The starting design is a 66-residue minibinder that rests its strands against ribosomal RNA small subunit methyltransferase D from Gammaproteobacteria. Every structure and binding outcome here is computed, and none has been measured.

Target sequence: MKRETCKHKSTAGIRIIGGSLKRSKIEVLNRVGLRPTPNRVRETLFNWLMPFIPGASILDCFAGSGALGLEALSRGAFTCTFVEQDPQIAKHIESNIERFELHTHANLLANDVFEIPDEVVIHADIIFADPPFHYGISQKFLTWVKDKVHQDSRLVIECGKHETLNLEGFEIIKELKTGIDSLHLLRPIS

Starting binder: LRRFRPRREWPAVDADTGRRYLMFFEEDGTVKFYDIDSGEMLTYPREQVDLVEDDGLIIFRPRGRR

The predicted pose of the binder on its target:
Amino acid sequence: MKRETCKHKSTAGIRIIGGSLKRSKIEVLNRVGLRPTPNRVRETLFNWLMPFIPGASILDCFAGSGALGLEALSRGAFTCTFVEQDPQIAKHIESNIERFELHTHANLLANDVFEIPDEVVIHADIIFADPPFHYGISQKFLTWVKDKVHQDSRLVIECGKHETLNLEGFEIIKELKTGIDSLHLLRPIS
Amino acid sequence: LRRFRPRREWPAVDADTGRRYLMFFEEDGTVKFYDIDSGEMLTYPREQVDLVEDDGLIIFRPRGRR
């Protein structure tokens, strides 16, 4: 998503699709460039993740609205750590955590993802990465994360439709191409 | 499919201060507590910290004098 990108639907909320918080509205900061993953894409993604979600530790690295991490918690994930560098966006994620009474299952790190401690990454079972598609951030993230994950982890990464990622250290389990981006479900090779 | 893992992280709170942490069980027998506000990492041998789980939240107290 990217993008992106646009200042339309400034008041539209998004809703959790399944699980214990099904249909709950996620309050979204009205901000240019903050665009949640479409409902269809989230539904497909969580169908892929269904065997791995129960009891999992989730890391939502470029959390944005928090929709992915909140969906995972609703569906039975054990914990979610949200990472969001922008202080206003981070504050909104904390507000939603409080509204859904998730403070015993969720934490927010208002940090640059590349500065979080390795322990947060090493212990994550499912990692979401939906970075901005410009400036090579998706590839930077893959290179940064590959030596930090445990062998049973799953990585969900988005990139631009025509962006080619070097997946050294990972294999693709699932892939979904939309009109503007590609979503990959990866697992470590070793 | 996914079973309990020895390195699983938990949300945690210090029983005395109420401060929030991420707790990690490590394979070497230590537990680590990452302070989500300060960024400080505390490390204890498992036997030097008392842990109580309440509905997915760990409530902890390090043994010894404060």

The binder's Phe24, Tyr34 and Met41 cover a patch formed by target Leu109, Pro117, Glu119, Val120 and His123, where binder Lys32 makes a salt bridge to Glu119. On another part of the surface, binder Trp10 and Pro11 lie against target Phe78 and Thr104. Each round mutates the reference, meaning the best binder so far, and is judged against it.

Round 1. Binder Arg8 grazes target His123, and binder Leu22 rests on target Asn107. Would Arg8 to Lys with Leu22 to Tyr be a gain or a loss for binding?

Prediction: A loss. The variant cannot be placed on the target with confidence, so there are no new contacts to read. Tyrosine may be too bulky at position 22, but either mutation could be responsible.

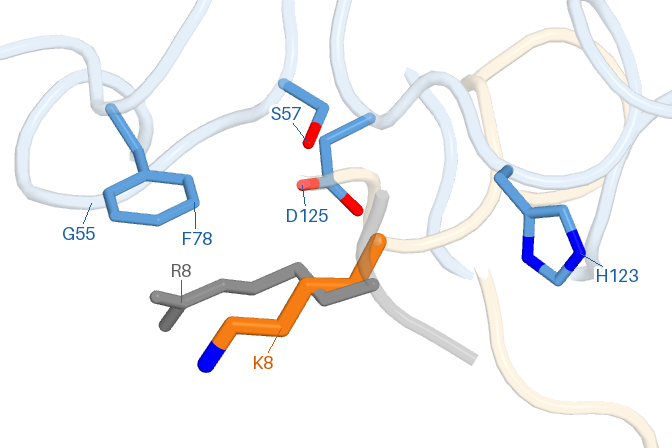
Arg8 to Lys, overlaid on the reference pose, with the old side chain gray, the new one orange, and target residues including Phe78, His123 and Asp125 blue. Each close-up shows one of several predicted models, with close polar atoms joined by dashes; the text follows the consensus of the predictions, so the two can differ.

Round 2. Pro11, in the binder's first strand, touches target Thr104. Is binding lower or higher after Pro11 to Val?

Prediction: Much higher, and this becomes the reference. Val11 lies along target Thr104, His105, Ala106 and Asn107, and the backbone of binder Tyr21 gains a hydrogen bond to that asparagine. Valine suits strands and has the backbone NH that proline lacks, so it probably helps this segment settle in the present design.

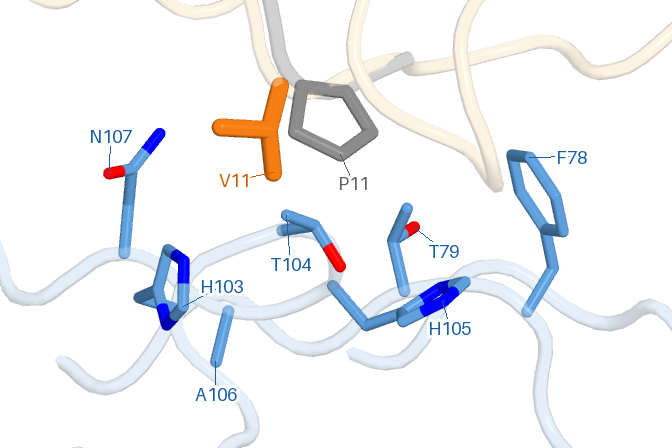
Pro11 to Val beside target Thr104, His105, Ala106 and Asn107.

Round 3. Binder Leu22 now meets target Asn107 and Leu109, while Gly39, in the binder's fourth strand, has no lasting contact. Is binding lost with Leu22 to Val and Gly39 to Lys?

Prediction: No, it's gained, and both mutations carry forward. Val22 keeps only the contact with target Asn107, while Lys39 reaches target Asn111. The long lysine may usefully extend the interface, though its share cannot be separated from valine's.

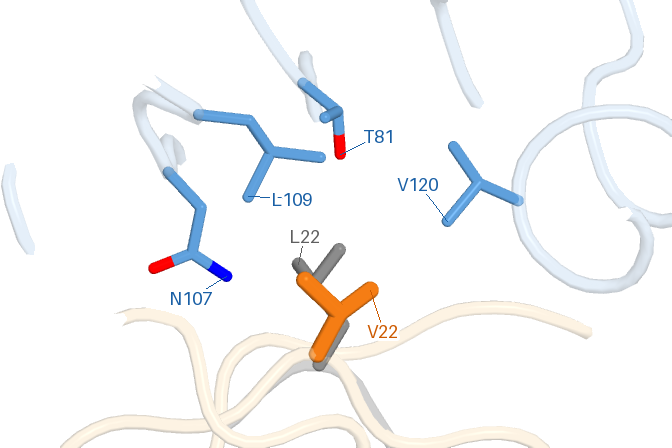
Leu22 to Val near target Asn107 and Leu109.

Round 4. Binder Val11 runs along target Thr104 through Asn107, and binder Val22 touches the same asparagine. Would Val11 to Gln with Val22 to Leu be a gain or a loss?

Prediction: A loss. Gln11 hydrogen-bonds to target Thr79 and Asn107 but leaves Ala106. Leu22 still touches target Asn107, while binder Arg20 loses its bond to it. The new polar contacts may not repay the cost of drawing glutamine out of water, and leucine may also contribute.

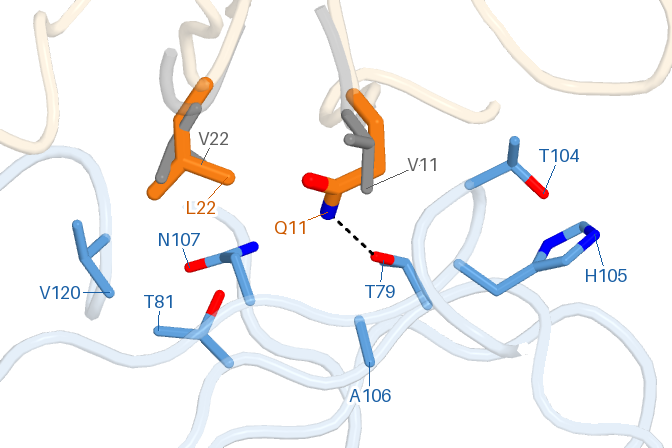
Val11 to Gln and Val22 to Leu with target Thr79, Thr104 and Asn107.

Round 5. Binder Arg20 hydrogen-bonds to target Asn107 and the backbone of His103 and Ala106, and binder Lys32 pairs with target Glu119. Is binding lower or higher after Arg20 to Met and Lys32 to Ala?

Prediction: Far lower, with no reliable arrangement of the complex. Neither new side chain can supply the old polar interactions, which is a likely cause, although their separate costs are unknown.

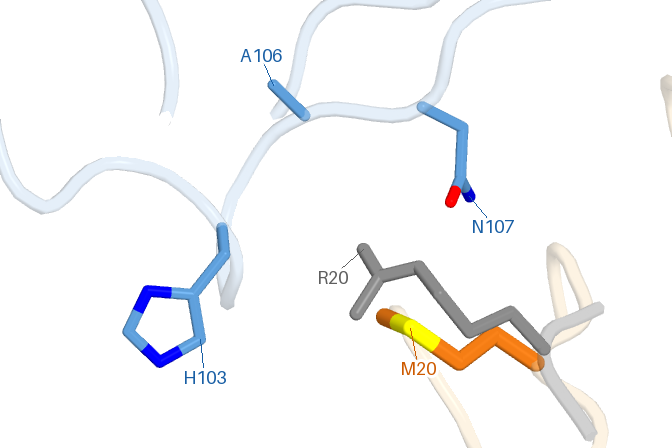
Arg20 to Met, overlaid on the reference pose, near target His103, Ala106 and Asn107.

Round 6. Binder Arg8 leans on target His123, and Tyr34, in the binder's third strand, covers target Leu109 and Pro117. Is binding lost with Arg8 to Asp and Tyr34 to Ile?

Prediction: Yes, it declines steeply, and the binder's placement becomes uncertain. Isoleucine may fail to span the surface that the ring covers, or aspartate may be unwelcome near target Asp125.

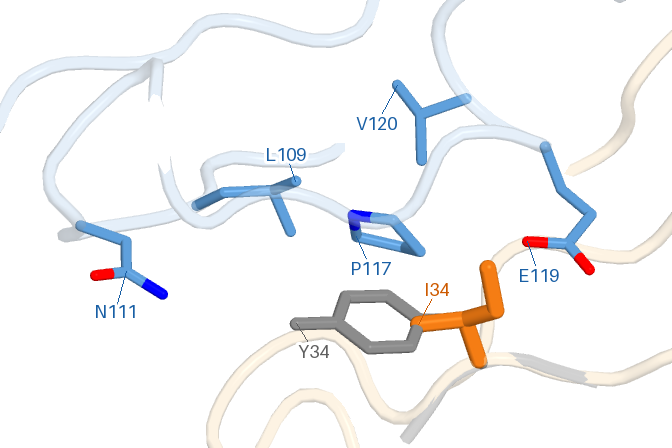
Tyr34 to Ile, overlaid on the reference pose, near target Leu109, Asn111 and Pro117.

Round 7. Binder Tyr34 sits on target Leu109 and Pro117, with binder Lys39 against target Asn111. Would Tyr34 to Phe with Lys39 to His be a gain or a loss?

Prediction: A large loss. Phe34 keeps both partners and adds target Val120, and His39 still touches target Asn111, so the contacts do not explain the drop. The missing hydroxyl and the loss of lysine's charge are both candidates.

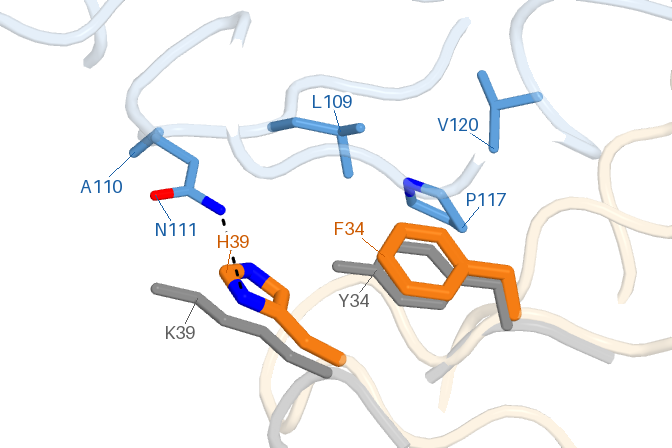
Tyr34 to Phe and Lys39 to His with target Leu109, Asn111, Pro117 and Val120.

Round 8. Glu9, in a binder loop, hydrogen-bonds to target Thr81, and Glu26, in the binder's second strand, to target His123. Is binding lower or higher after Glu9 to Ile and Glu26 to Gln?

Prediction: Higher, and both join the reference. Ile9 nestles against target Ser57, Val120, His123 and Ala124, with backbone bonds to Ser57 and Thr79. The backbone of binder Trp10 bonds to target Asn107, while Gln26 only brushes target Glu119 and His123. Filling a partly nonpolar hollow with isoleucine is a plausible reason, though removing negative charge at either position may help.

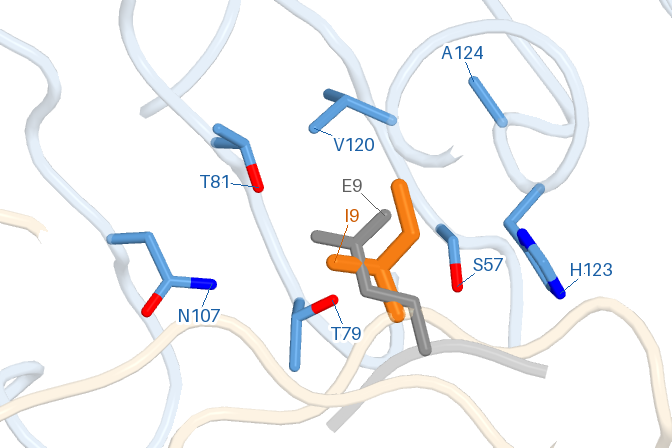
Glu9 to Ile among target Ser57, Thr79, Val120, His123 and Ala124.

Round 9. Binder Val11 contacts target Thr104, His105 and Ala106, and the backbone of binder Phe25 bonds to target His123. Is binding lost with Val11 to Pro and Phe25 to Leu?

Prediction: No, it's roughly preserved, and the reference stands. Pro11 retains target Thr104 and His105, and Leu25 skims target His123. Valine's advantage in round 2 therefore seems to depend on context, perhaps because binder Ile9 now helps hold this segment in place.

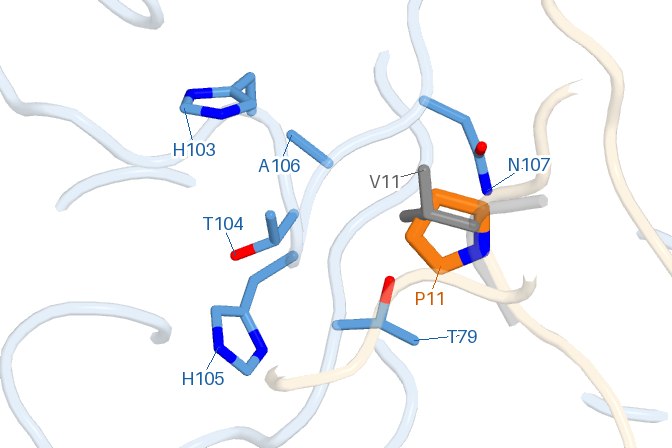
Val11 to Pro beside target Thr104, His105 and Ala106.

Round 10. Binder Lys32 forms its salt bridge with target Glu119, and binder Lys39 meets target Asn111. Would Lys32 to Tyr with Lys39 to Met be a gain or a loss?

Prediction: A large loss. Tyr32 finds no stable partner, while Met39 stays on target Asn111. The broken salt bridge is a natural suspect, consistent with round 5, but both mutations remove a positive charge.

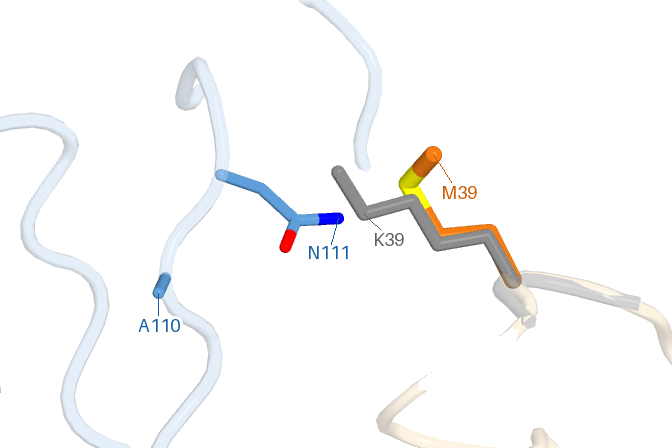
Lys39 to Met beside target Ala110 and Asn111.

Round 11. Binder Ile9 sits among target Ser57, Val120, His123 and Ala124, and binder Lys39 lies on target Asn111. Is binding lower or higher after Ile9 to Glu and Lys39 to Trp?

Prediction: Much lower, and no dependable complex emerges. Glutamate probably gives up the loop's nonpolar packing, and tryptophan may be a poor substitute for a flexible, charged lysine.

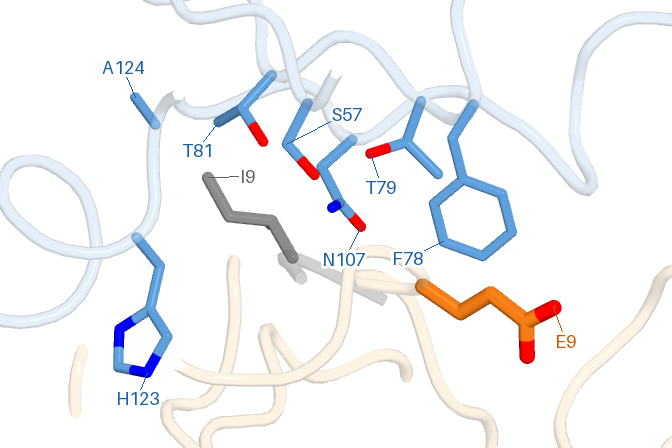
Ile9 to Glu, overlaid on the reference pose, near target Ser57, Thr81 and His123.

Round 12. Binder Ile9 occupies the same hollow, while binder Gln26 hardly reaches target Glu119 and His123. Is binding lost with Ile9 to Glu and Gln26 to Asn?

Prediction: Yes, it declines sharply. Glu9 keeps the backbone bonds to target Ser57 and Thr79 and adds a bond to Thr81, and Asn26 bonds to target His123. However, isoleucine's packing disappears, as does the bond from binder Trp10 to target Asn107. Together with round 8, this suggests that nonpolar fit matters more here than side-chain hydrogen bonds.

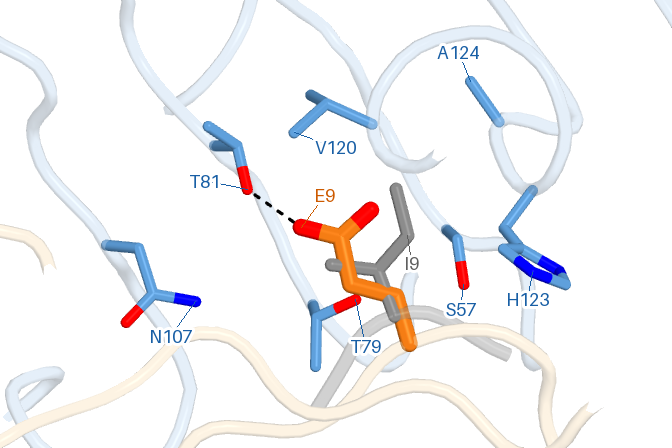
Ile9 to Glu with target Ser57, Thr79, Thr81 and Val120.

Round 13. Binder Arg20 bonds to the backbone of target His103 and Ala106. Binder Tyr34 covers target Leu109 and Pro117 and, in this reference, bonds to Asn111. Would Arg20 to Lys with Tyr34 to Phe be a gain or a loss?

Prediction: Neither one, so the reference is kept. Lys20 makes no persistent contact, Phe34 preserves the ring's packing, and binder Lys39 gains a bond to target Asn111. The arginine's bonds and the hydroxyl appear dispensable here. That casts suspicion on His39 in round 7 and Ala32 in round 5, although the reference has since changed.

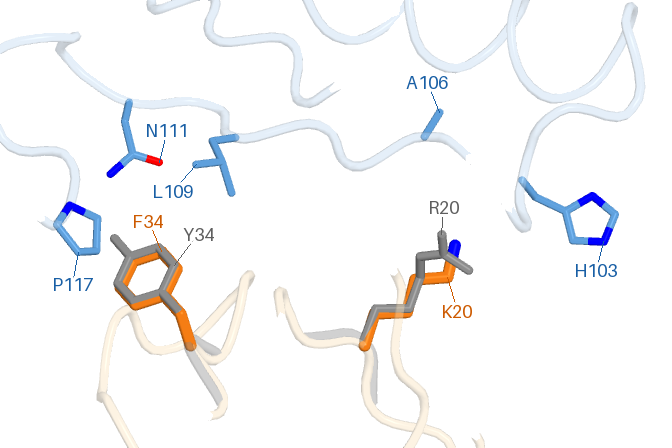
Tyr34 to Phe and Arg20 to Lys with target His103, Ala106, Leu109 and Pro117.

Round 14. Phe24, in the binder's second strand, presses against the target helix at Glu119, Val120 and His123. Is binding lower or higher after Phe24 to Leu?

Prediction: Neither; essentially the same, and the reference keeps phenylalanine. Leu24 reaches the same residues, suggesting that a sizeable hydrophobic side chain is enough without an aromatic ring.

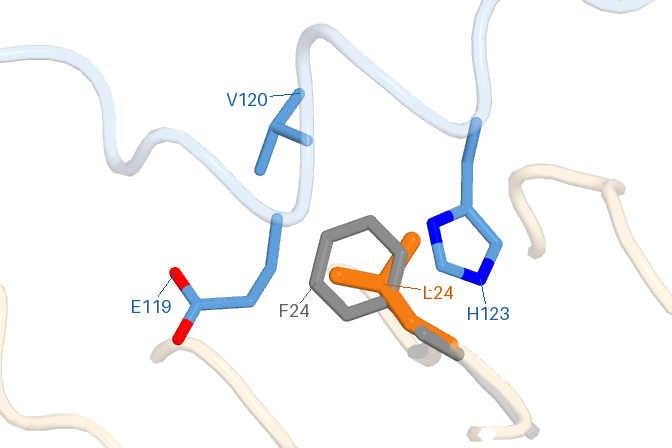
Phe24 to Leu against target Glu119, Val120 and His123.

Round 15. Binder Val11 fits against target Thr104, His105 and Ala106. Is binding lost with Val11 to Leu?

Prediction: Yes, it declines. Leu11 adds a contact with target Asn107, but binder Trp10 loses its backbone bond to that residue and binder Val22 its packing there. Binder Arg20 also lets go of target Ala106. The longer side chain seems to make room for itself at its neighbours' expense.

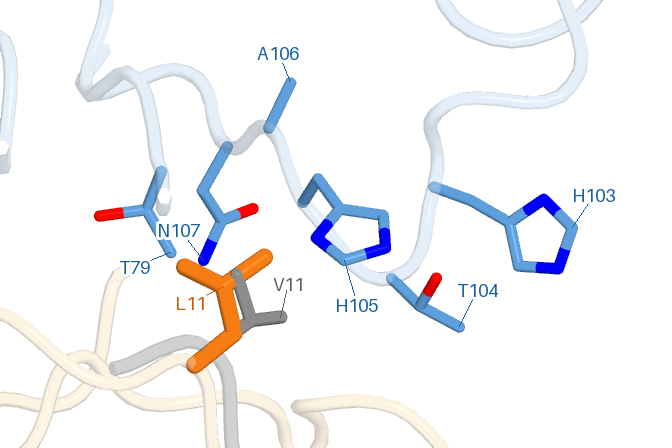
Val11 to Leu beside target Thr104, Ala106 and Asn107.

Round 16. Arg7, in a binder loop, has a salt bridge to target Asp125 and a hydrogen bond to His150, and binder Val11 lines target Thr104 through Ala106. Would Arg7 to Met with Val11 to Phe be a gain or a loss?

Prediction: A loss. Met7 trades those polar interactions for contact with target His123. Phe11 spreads over target Thr79 through Thr81 and His105 through Asn107, and binder Trp10 again loses its backbone bond. Crowding, the missing salt bridge or both could be responsible.

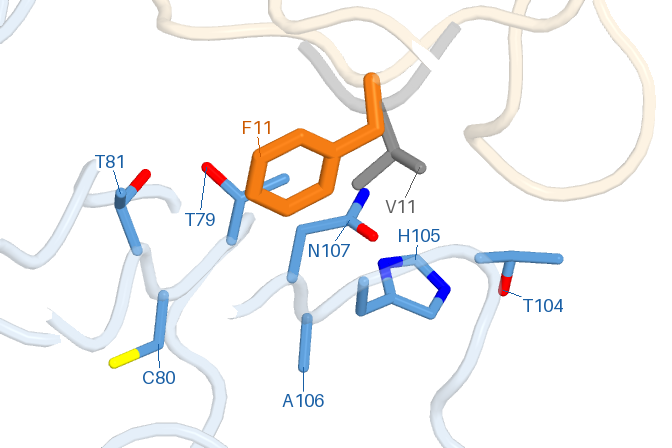
Val11 to Phe among target Thr79, Cys80, Thr81, His105 and Asn107.

Round 17. Binder Val11 rests on target Thr104 through Ala106, and binder Lys39 on target Asn111. Is binding lower or higher after Val11 to Trp and Lys39 to Gln?

Prediction: Far lower, with no trustworthy placement of the binder. Tryptophan is probably too large, in keeping with leucine and phenylalanine at this position, though losing Lys39 may add to the cost.

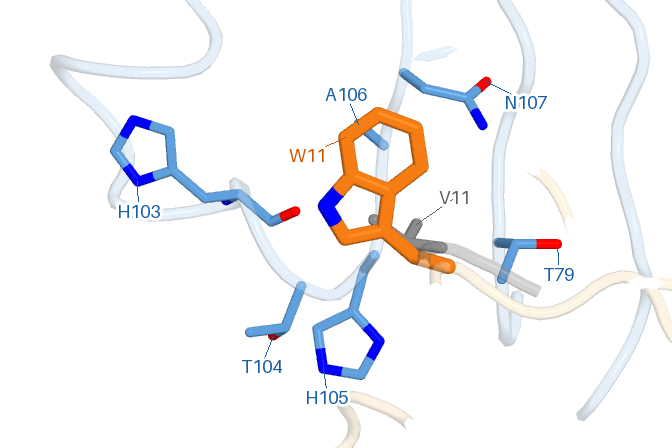
Val11 to Trp, overlaid on the reference pose, near target Thr79, Thr104 and Asn107.

The best design overall is the reference set in round 8, which is predicted to bind far better than the start. It carries Glu9 to Ile, Pro11 to Val, Leu22 to Val, Glu26 to Gln and Gly39 to Lys.

Final binder: LRRFRPRRIWVAVDADTGRRYVMFFQEDGTVKFYDIDSKEMLTYPREQVDLVEDDGLIIFRPRGRR

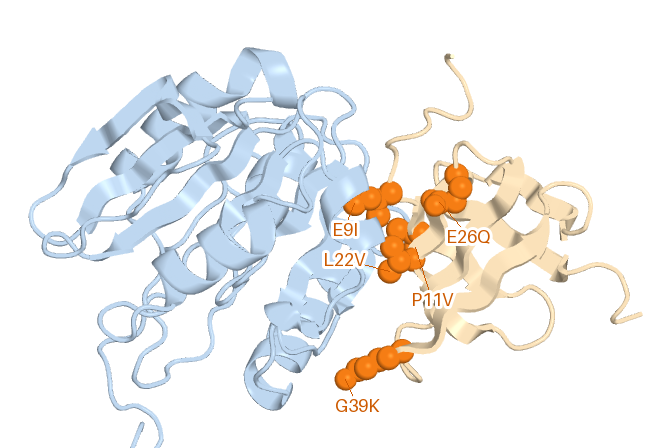
The whole final complex, with the target pale blue, the binder pale orange, and side chains that differ from the start as orange spheres.

The predictions favor a binder built around well-fitted nonpolar side chains. At binder position 9 they favor isoleucine, facing target Val120, His123 and Ala124, with the backbone of positions 9 and 10 bonded to target Ser57, Thr79 and Asn107. Position 11 does best with a compact residue against target Thr104 through Ala106: valine is the safest, and proline matches it in only one setting. Position 24 accepts phenylalanine or leucine against the target helix, and position 34 appears to want an aromatic ring over target Leu109 and Pro117.

Around this core, the predictions favor positive charges: binder Lys32 at target Glu119, binder Lys39 at target Asn111, and possibly binder Arg7 at target Asp125. The evidence for these, as for positions 9 and 34, comes from paired mutations and is less certain. The predictions argue against glutamate at position 9, large side chains at position 11 and replacing either lysine, even when the variant picks up new contacts along the way.